Designing a minibinder for a TfoX/Sxy family protein

How does a helical protein settle against a surface that mixes greasy side chains with charged ones? Our target, a TfoX/Sxy family protein from an uncultured Thiothrix species, poses that problem: its strands and loops present methionines and aromatic rings alongside lysines and arginines. The structures described here, and every effect on binding, come from computer prediction and not from measurement at the bench.

The target sequence: MSNYSEYALYLLEQLEVLGGIQMKRMFGGVCFTQYGLAFAIMPNEGLYFVVDELTRPQYEAYGMSCFAYDTKKSRVQVRRYFAVPEEVLADHGILLRWAKAAIQSARNTPTKASKRKAIQL

The starting binder, 90 residues long: QEEEEEEEEEVFRELAREFRRLYREFMRKRRRMREEEGDEELEEELIKLLEKLRQLAFALMIIQFDLGGDEEFPEMRKMIEEMQKLLGGN

Modelled complex:
Amino acid sequence: MSNYSEYALYLLEQLEVLGGIQMKRMFGGVCFTQYGLAFAIMPNEGLYFVVDELTRPQYEAYGMSCFAYDTKKSRVQVRRYFAVPEEVLADHGILLRWAKAAIQSARNTPTKASKRKAIQL
Amino acid sequence: QEEEEEEEEEVFRELAREFRRLYREFMRKRRRMREEEGDEELEEELIKLLEKLRQLAFALMIIQFDLGGDEEFPEMRKMIEEMQKLLGGN
Repeated sequence: MSNYSEYALYLLEQLEVLGGIQMKRMFGGVCFTQYGLAFAIMPNEGLYFVVDELTRPQYEAYGMSCFAYDTKKSRVQVRRYFAVPEEVLADHGILLRWAKAAIQSARNTPTKASKRKAIQL
Repeated sequence: QEEEEEEEEEVFRELAREFRRLYREFMRKRRRMREEEGDEELEEELIKLLEKLRQLAFALMIIQFDLGGDEEFPEMRKMIEEMQKLLGGN
């Protein structure tokens, strides 16, 4: 059994009421899925939800940014995932509503099913 | 939609290049640390490099999922496990 932080386990408990929720460790982070559909990530102790064109503005209105990190030459942004506001995290009912919206966004913006390439490092 | 996929593929390639660069830097500095035992500054640099490599690995996995790729990176997983053992096992 993989070790998960207390906060990740707490979030899993909050989200399980949605049905079919699973948590998967990936290297240094965590991914949440519903029936295998990824809708949230925790690269650290911060929670990010999938957004689409309909939902992104509300995240931006809270001052939230997408997941990003700096390389030596640039700042790389992963625009599919935006940080969940603390106000949302603090209220179970609001968190569930935003999670449901994230699941819908994930359904509305499906990833390609075919493999693109294996990484050679 | 196809333009977004091309942009994501370029992001993926950029991150993969950065991962390879940092991996080589880690291994080079790890070799130096064995030759210059007790260099706490170098040890701290290695710890920071590994954290950055883990963050890169996570981002690469997420982007590959979005592109419909393989959800497992066995080679990258082995590289990160090796580096972790080198720091934790001395």

Each round makes one swap in the current lead, the best design so far, and only an improvement is carried forward.

Round 1. Asp66, in the binder's second helix, forms a salt bridge with the target's Arg80 and rests against its Thr111. How would Asp66→Tyr change the interaction? Prediction: It likely wouldn't, and the starting design remains the current lead. The tyrosine hydrogen-bonds to Arg80 and lies against both it and target Thr109, while binder Ile62 picks up target Phe67. These gains may simply balance the lost charge pair.

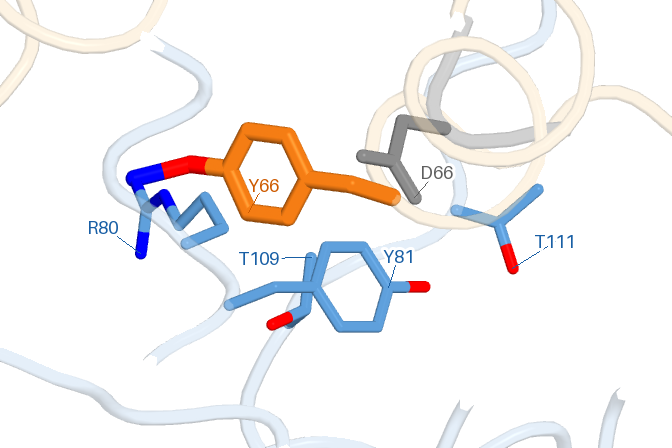
Asp66→Tyr, with the old side chain in gray, the new one in orange, and target residues Arg80, Tyr81, Thr109 and Thr111 in blue. The close-ups each come from a single predicted structure, whose polar contacts are dashed; a bond that most other predictions lack is treated as absent in the text.

Round 2. Gln84, in the binder's third helix, has no lasting contact with the target. Would you keep Gln84→Glu or drop it? Prediction: Either way, binding hardly shifts, so the current lead stands. Glutamate finds no partner either, and its charge is probably too remote to matter.

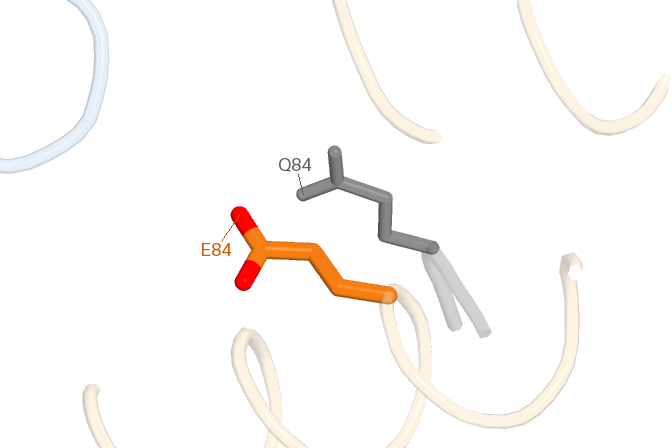
Gln84→Glu, with no target residue near enough to be drawn.

Round 3. Val11, in the binder's first helix, sits against Val76 on a target strand. Is binding enhanced by Val11→Ala? Prediction: Yes, and this variant becomes the current lead. Alanine only grazes Val76, while binder Asp66 now lies against target Arg80. Perhaps the smaller side chain lets the helices seat more comfortably.

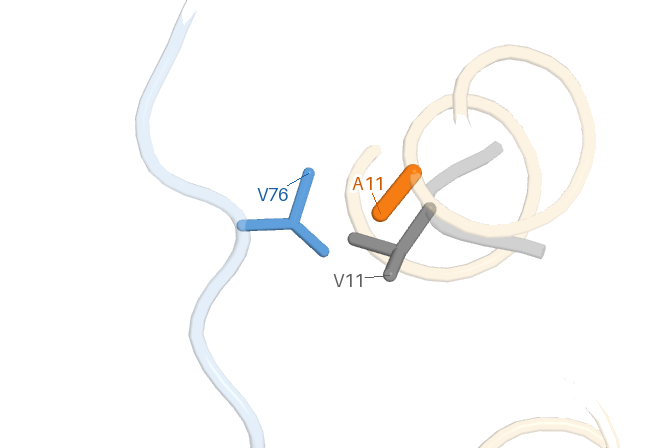
Val11→Ala beside target Val76.

Round 4. Arg54, in the binder's second helix, shares a hydrogen bond with target Gly28, backbone to backbone. Can you tell me whether Arg54→Gly improves affinity? Prediction: No, affinity drops. That bond survives, but the binder shifts, gaining contacts such as its Leu67 with target Met26 while its Ala59, Phe65 and Asp66 lose their packing against target Phe67, Met26 and Arg80, respectively. The arginine side chain may help position the helix indirectly.

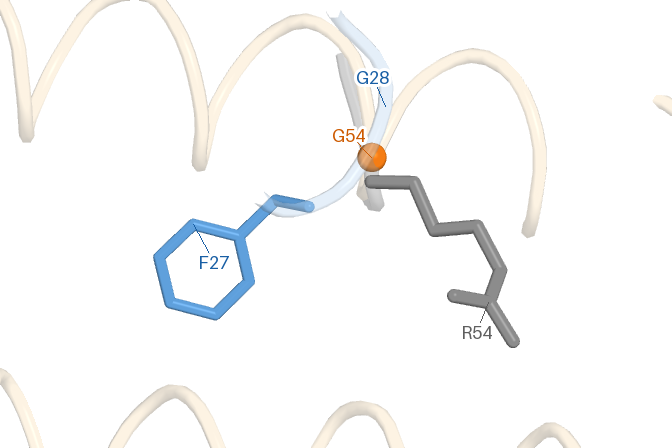
Arg54→Gly beside target Phe27 and Gly28.

Round 5. Stay with binder Arg54 and its backbone bond to target Gly28. Before we order Arg54→Val, does it hurt binding? Prediction: Yes, binding suffers. Valine touches target Phe27 in place of that bond, and binder Gln55 reaches target Tyr69. Like glycine, valine is a poor helix former, though losing arginine's length or charge could equally be responsible.

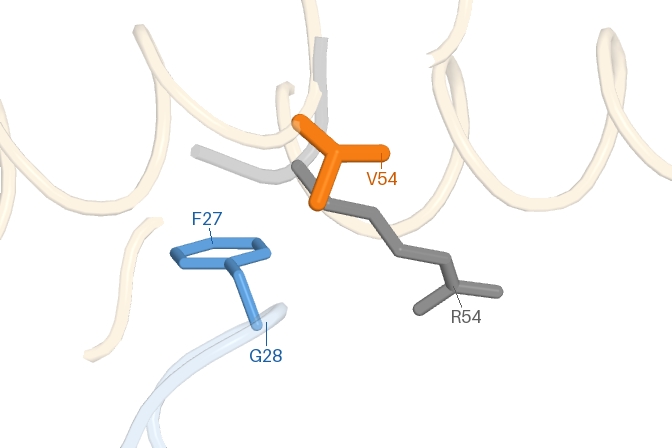
Arg54→Val with target Phe27 and Gly28.

Round 6. Phe19, in the binder's first helix, just brushes target Ile119 in the current lead. With Phe19→Leu, is binding tightened or loosened? Prediction: Loosened, by the look of it. Leucine makes no consistent target contact, although binder Lys52 gains a backbone hydrogen bond with target Tyr69. The contacts explain little here; the ring may help support the binder's own fold.

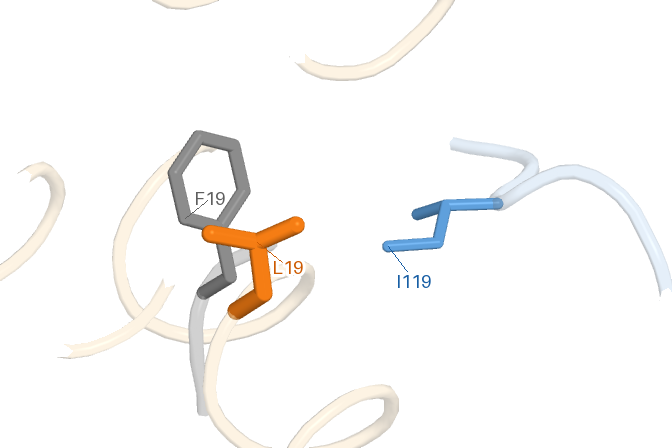
Phe19→Leu near target Ile119.

Round 7. Met76, in the binder's third helix, leans on target Phe27 and Ile119. What would Met76→Leu do to the interaction? Prediction: Probably very little, so methionine stays. Leucine holds on to Phe27 and trades Ile119 for target Leu121, and binder Glu7 forms a salt bridge with target Arg79. Either hydrophobic side chain seems able to cover this patch.

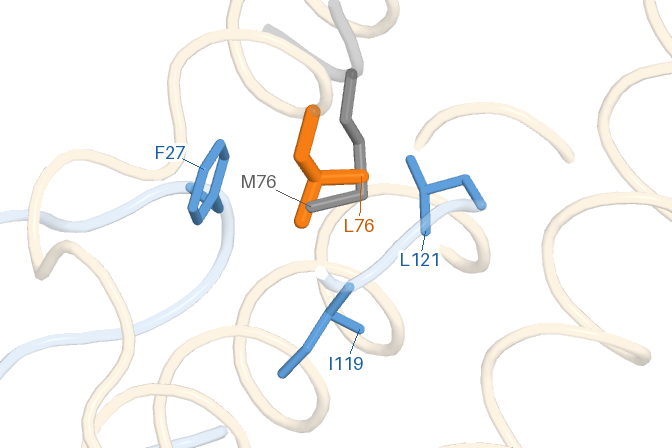
Met76→Leu among target Phe27, Ile119 and Leu121.

Round 8. Leu15, in the binder's first helix, nestles against target Tyr69 and Val76. Should we keep Leu15→Tyr or drop it? Prediction: Drop it; binding suffers badly. The tyrosine still meets Tyr69 but exchanges Val76 for target Thr71. Binder Glu18, Phe58 and Ala59 lose touch with target Thr71, Val30 and Phe67, respectively. The larger, rigid ring probably fits poorly and disturbs packing beyond its own helix.

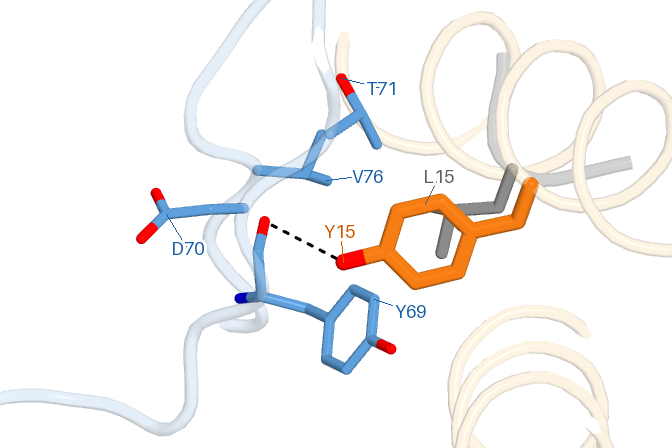
Leu15→Tyr with target Tyr69, Asp70, Thr71 and Val76.

Round 9. Leu56, in the binder's second helix, also rests on target Tyr69. Does Leu56→Pro enhance binding? Prediction: No, binding is greatly diminished. Proline still touches Tyr69, but despite some gains elsewhere, binder Arg54 loses its bond to target Gly28, and binder Phe58 and Phe65 part from target Val30 and Met26. Proline lacks the amide hydrogen that helical bonding needs, so it likely distorts this central helix.

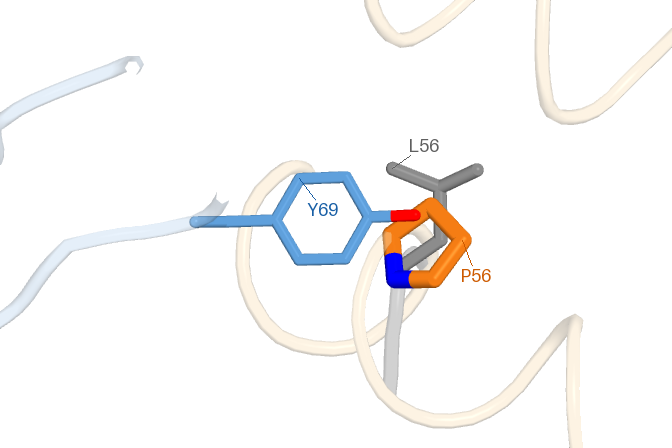
Leu56→Pro beside target Tyr69.

Round 10. Ile62, in the binder's second helix, contacts the target's strand residues Ile41 and Tyr81. Who can say whether Ile62→His improves affinity? Prediction: No, affinity drops steeply. Histidine has the same neighbours, and binder Glu5 gains a salt bridge with target Lys112, but binder Arg54 loses its bond to target Gly28. The likely cost is burying a polar ring in a greasy spot: touching the same residues does not mean suiting them.

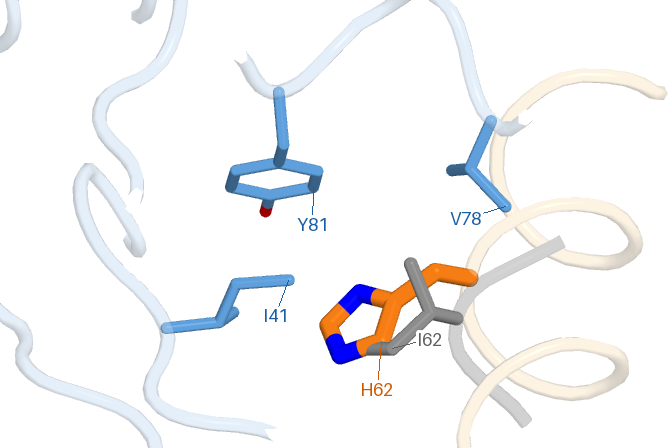
Ile62→His among target Ile41, Val78 and Tyr81.

Round 11. Glu18, in the binder's first helix, reaches Thr71 on a target loop. Before Glu18→Asp goes on the order sheet, does it harm binding? Prediction: Yes, it does. Aspartate has no dependable target contact, and binder Phe65 comes away from target Met26. Since the charge is unchanged, the shorter reach is the probable cause.

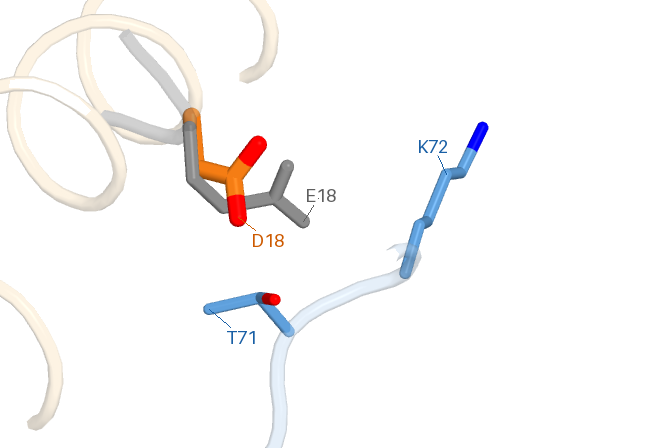
Glu18→Asp near target Thr71 and Lys72.

Round 12. Binder Glu18 therefore still lies against target Thr71. Does Glu18→Gly tighten binding or loosen it? Prediction: It appears to loosen it. Glycine also fails to engage the target, which supports the idea that this position needs length. Its flexibility may add a cost to the helix.

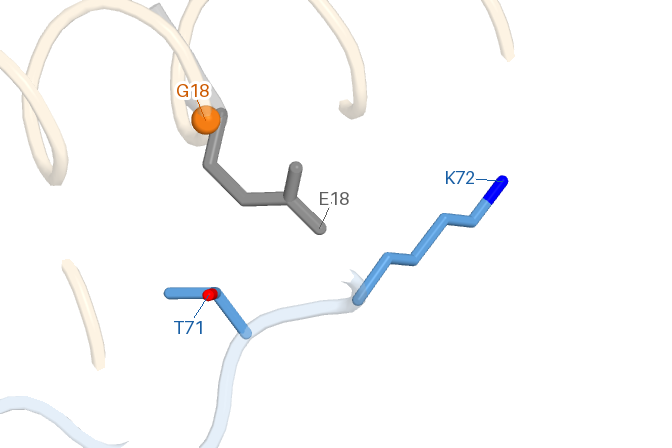
Glu18→Gly with target Thr71 and Lys72.

Round 13. Phe58, in the binder's second helix, sits among target Met26, Gly29, Val30, Ile41 and Pro43. How would Phe58→Leu alter the interaction? Prediction: It would weaken it severely. Leucine retains only Met26 and Pro43, and binder Phe65 loses its own contact with Met26. Being hydrophobic is apparently not enough in a space that suits a broad, flat ring.

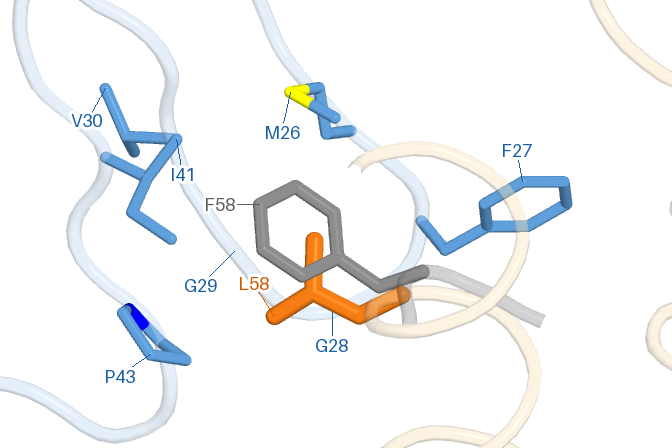
Phe58→Leu among target Met26, Gly29, Val30, Ile41 and Pro43.

Round 14. In the current lead, Asp66 of the second helix lies against target Arg80 and shares a backbone hydrogen bond with target Lys112. Would you keep Asp66→Leu or drop it? Prediction: Keep it; binding improves, and this becomes the current lead. Leucine presses against target Arg80 and Tyr81, with a backbone hydrogen bond to Arg80. Binder Glu4 and Glu8 gain salt bridges with target Arg56 and Arg80, and binder Phe58 reaches target Met42, while hydrogen bonds from binder Glu14 and Arg54 to target Thr71 and Gly28 disappear. Leucine may extend the hydrophobic face onto Tyr81, a contact that tyrosine did not make in round 1, while Glu8 answers the charge on Arg80.

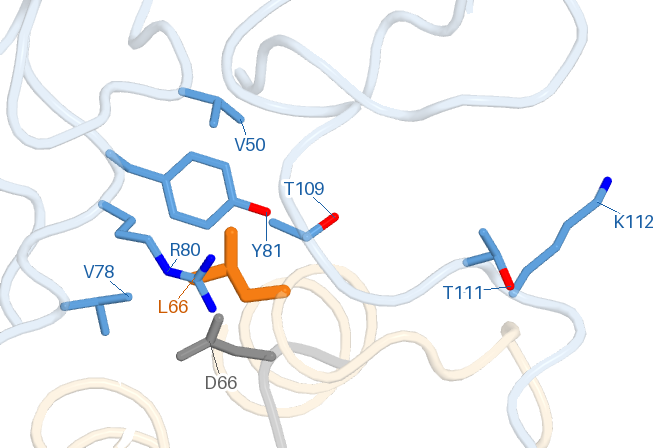
Asp66→Leu with target residues including Val78, Arg80, Tyr81 and Lys112.

Round 15. Binder Arg54 now only skims target Phe27 and Gly28. Is binding enhanced by Arg54→Ala? Prediction: No, it is diminished. Alanine skims the same residues, so the contacts offer no explanation. Because alanine favors helices, poor helix formation cannot account for all the losses at this position. Arginine's length or charge may be the common thread.

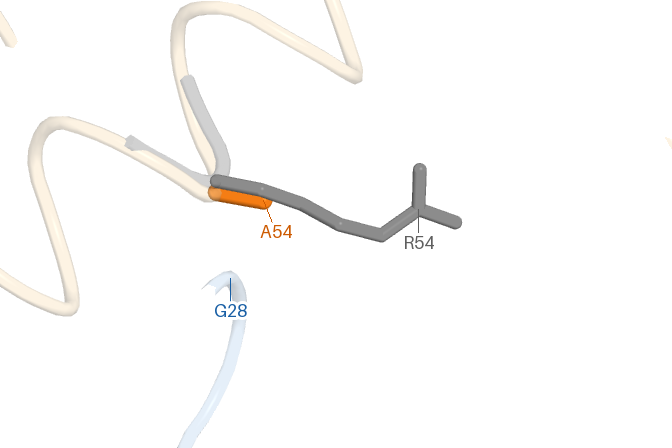
Arg54→Ala near target Gly28.

Round 16. Ala57, in the binder's second helix, sets its methyl group against target Phe27. Would you say that Ala57→Gly improves affinity? Prediction: No, affinity falls. Glycine scarcely meets Phe27, and the binder moves. New contacts appear with target Lys112 and Tyr69, but binder Phe58 loses target Val30 and Met42, and binder Met76 loses Phe27. The methyl group probably both steadies the helix and seats it against the target loop.

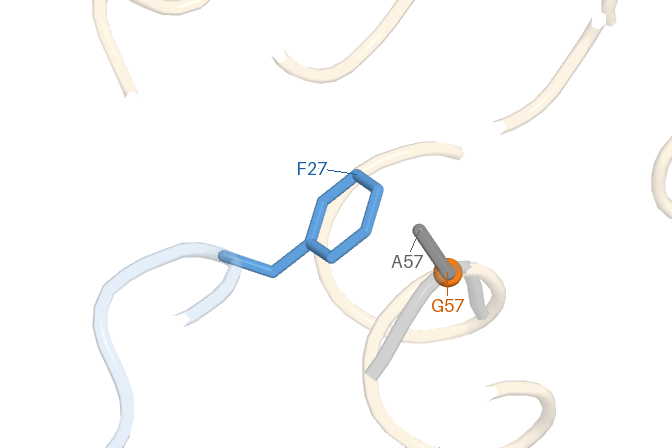
Ala57→Gly beside target Phe27.

The best design overall comes from round 14 and carries Val11→Ala and Asp66→Leu. It is predicted to bind far better than the starting design, and its interface is modelled with confidence.

Its sequence: QEEEEEEEEEAFRELAREFRRLYREFMRKRRRMREEEGDEELEEELIKLLEKLRQLAFALMIIQFLLGGDEEFPEMRKMIEEMQKLLGGN

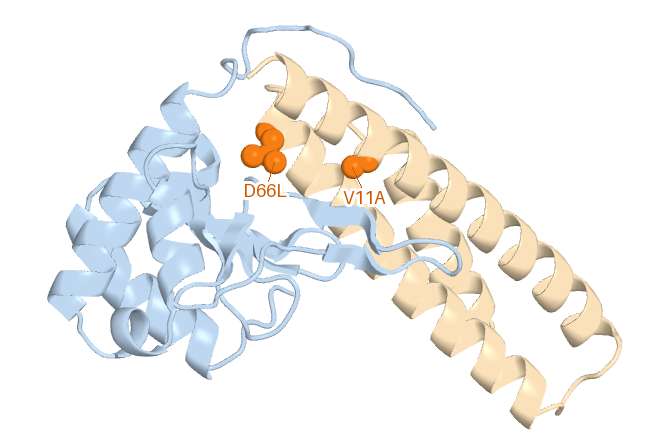
The whole final complex, with the target in pale blue, the binder in pale orange, and the changed side chains, Ala11 and Leu66, as orange spheres.

So what does this target want from a binder? The predictions favor an unbroken second helix with a hydrophobic face: an aromatic Phe58 among target Met26, Val30 and Ile41, a nonpolar Ile62 against target Ile41 and Tyr81, Leu56 on target Tyr69, Ala57 on target Phe27, and Leu66 along target Arg80 and Tyr81. On the binder's first helix they favor a small Ala11, an aliphatic Leu15, and a Glu18 long enough to reach target Thr71. They also favor retaining binder Phe19 and Arg54 despite their faint contacts, whereas binder position 76 accepts methionine or leucine, and position 84 glutamine or glutamate. The binder swaps to avoid most, by these predictions, are tyrosine at 15, proline at 56, leucine at 58 and histidine at 62, and glycine is disfavored everywhere it is tried.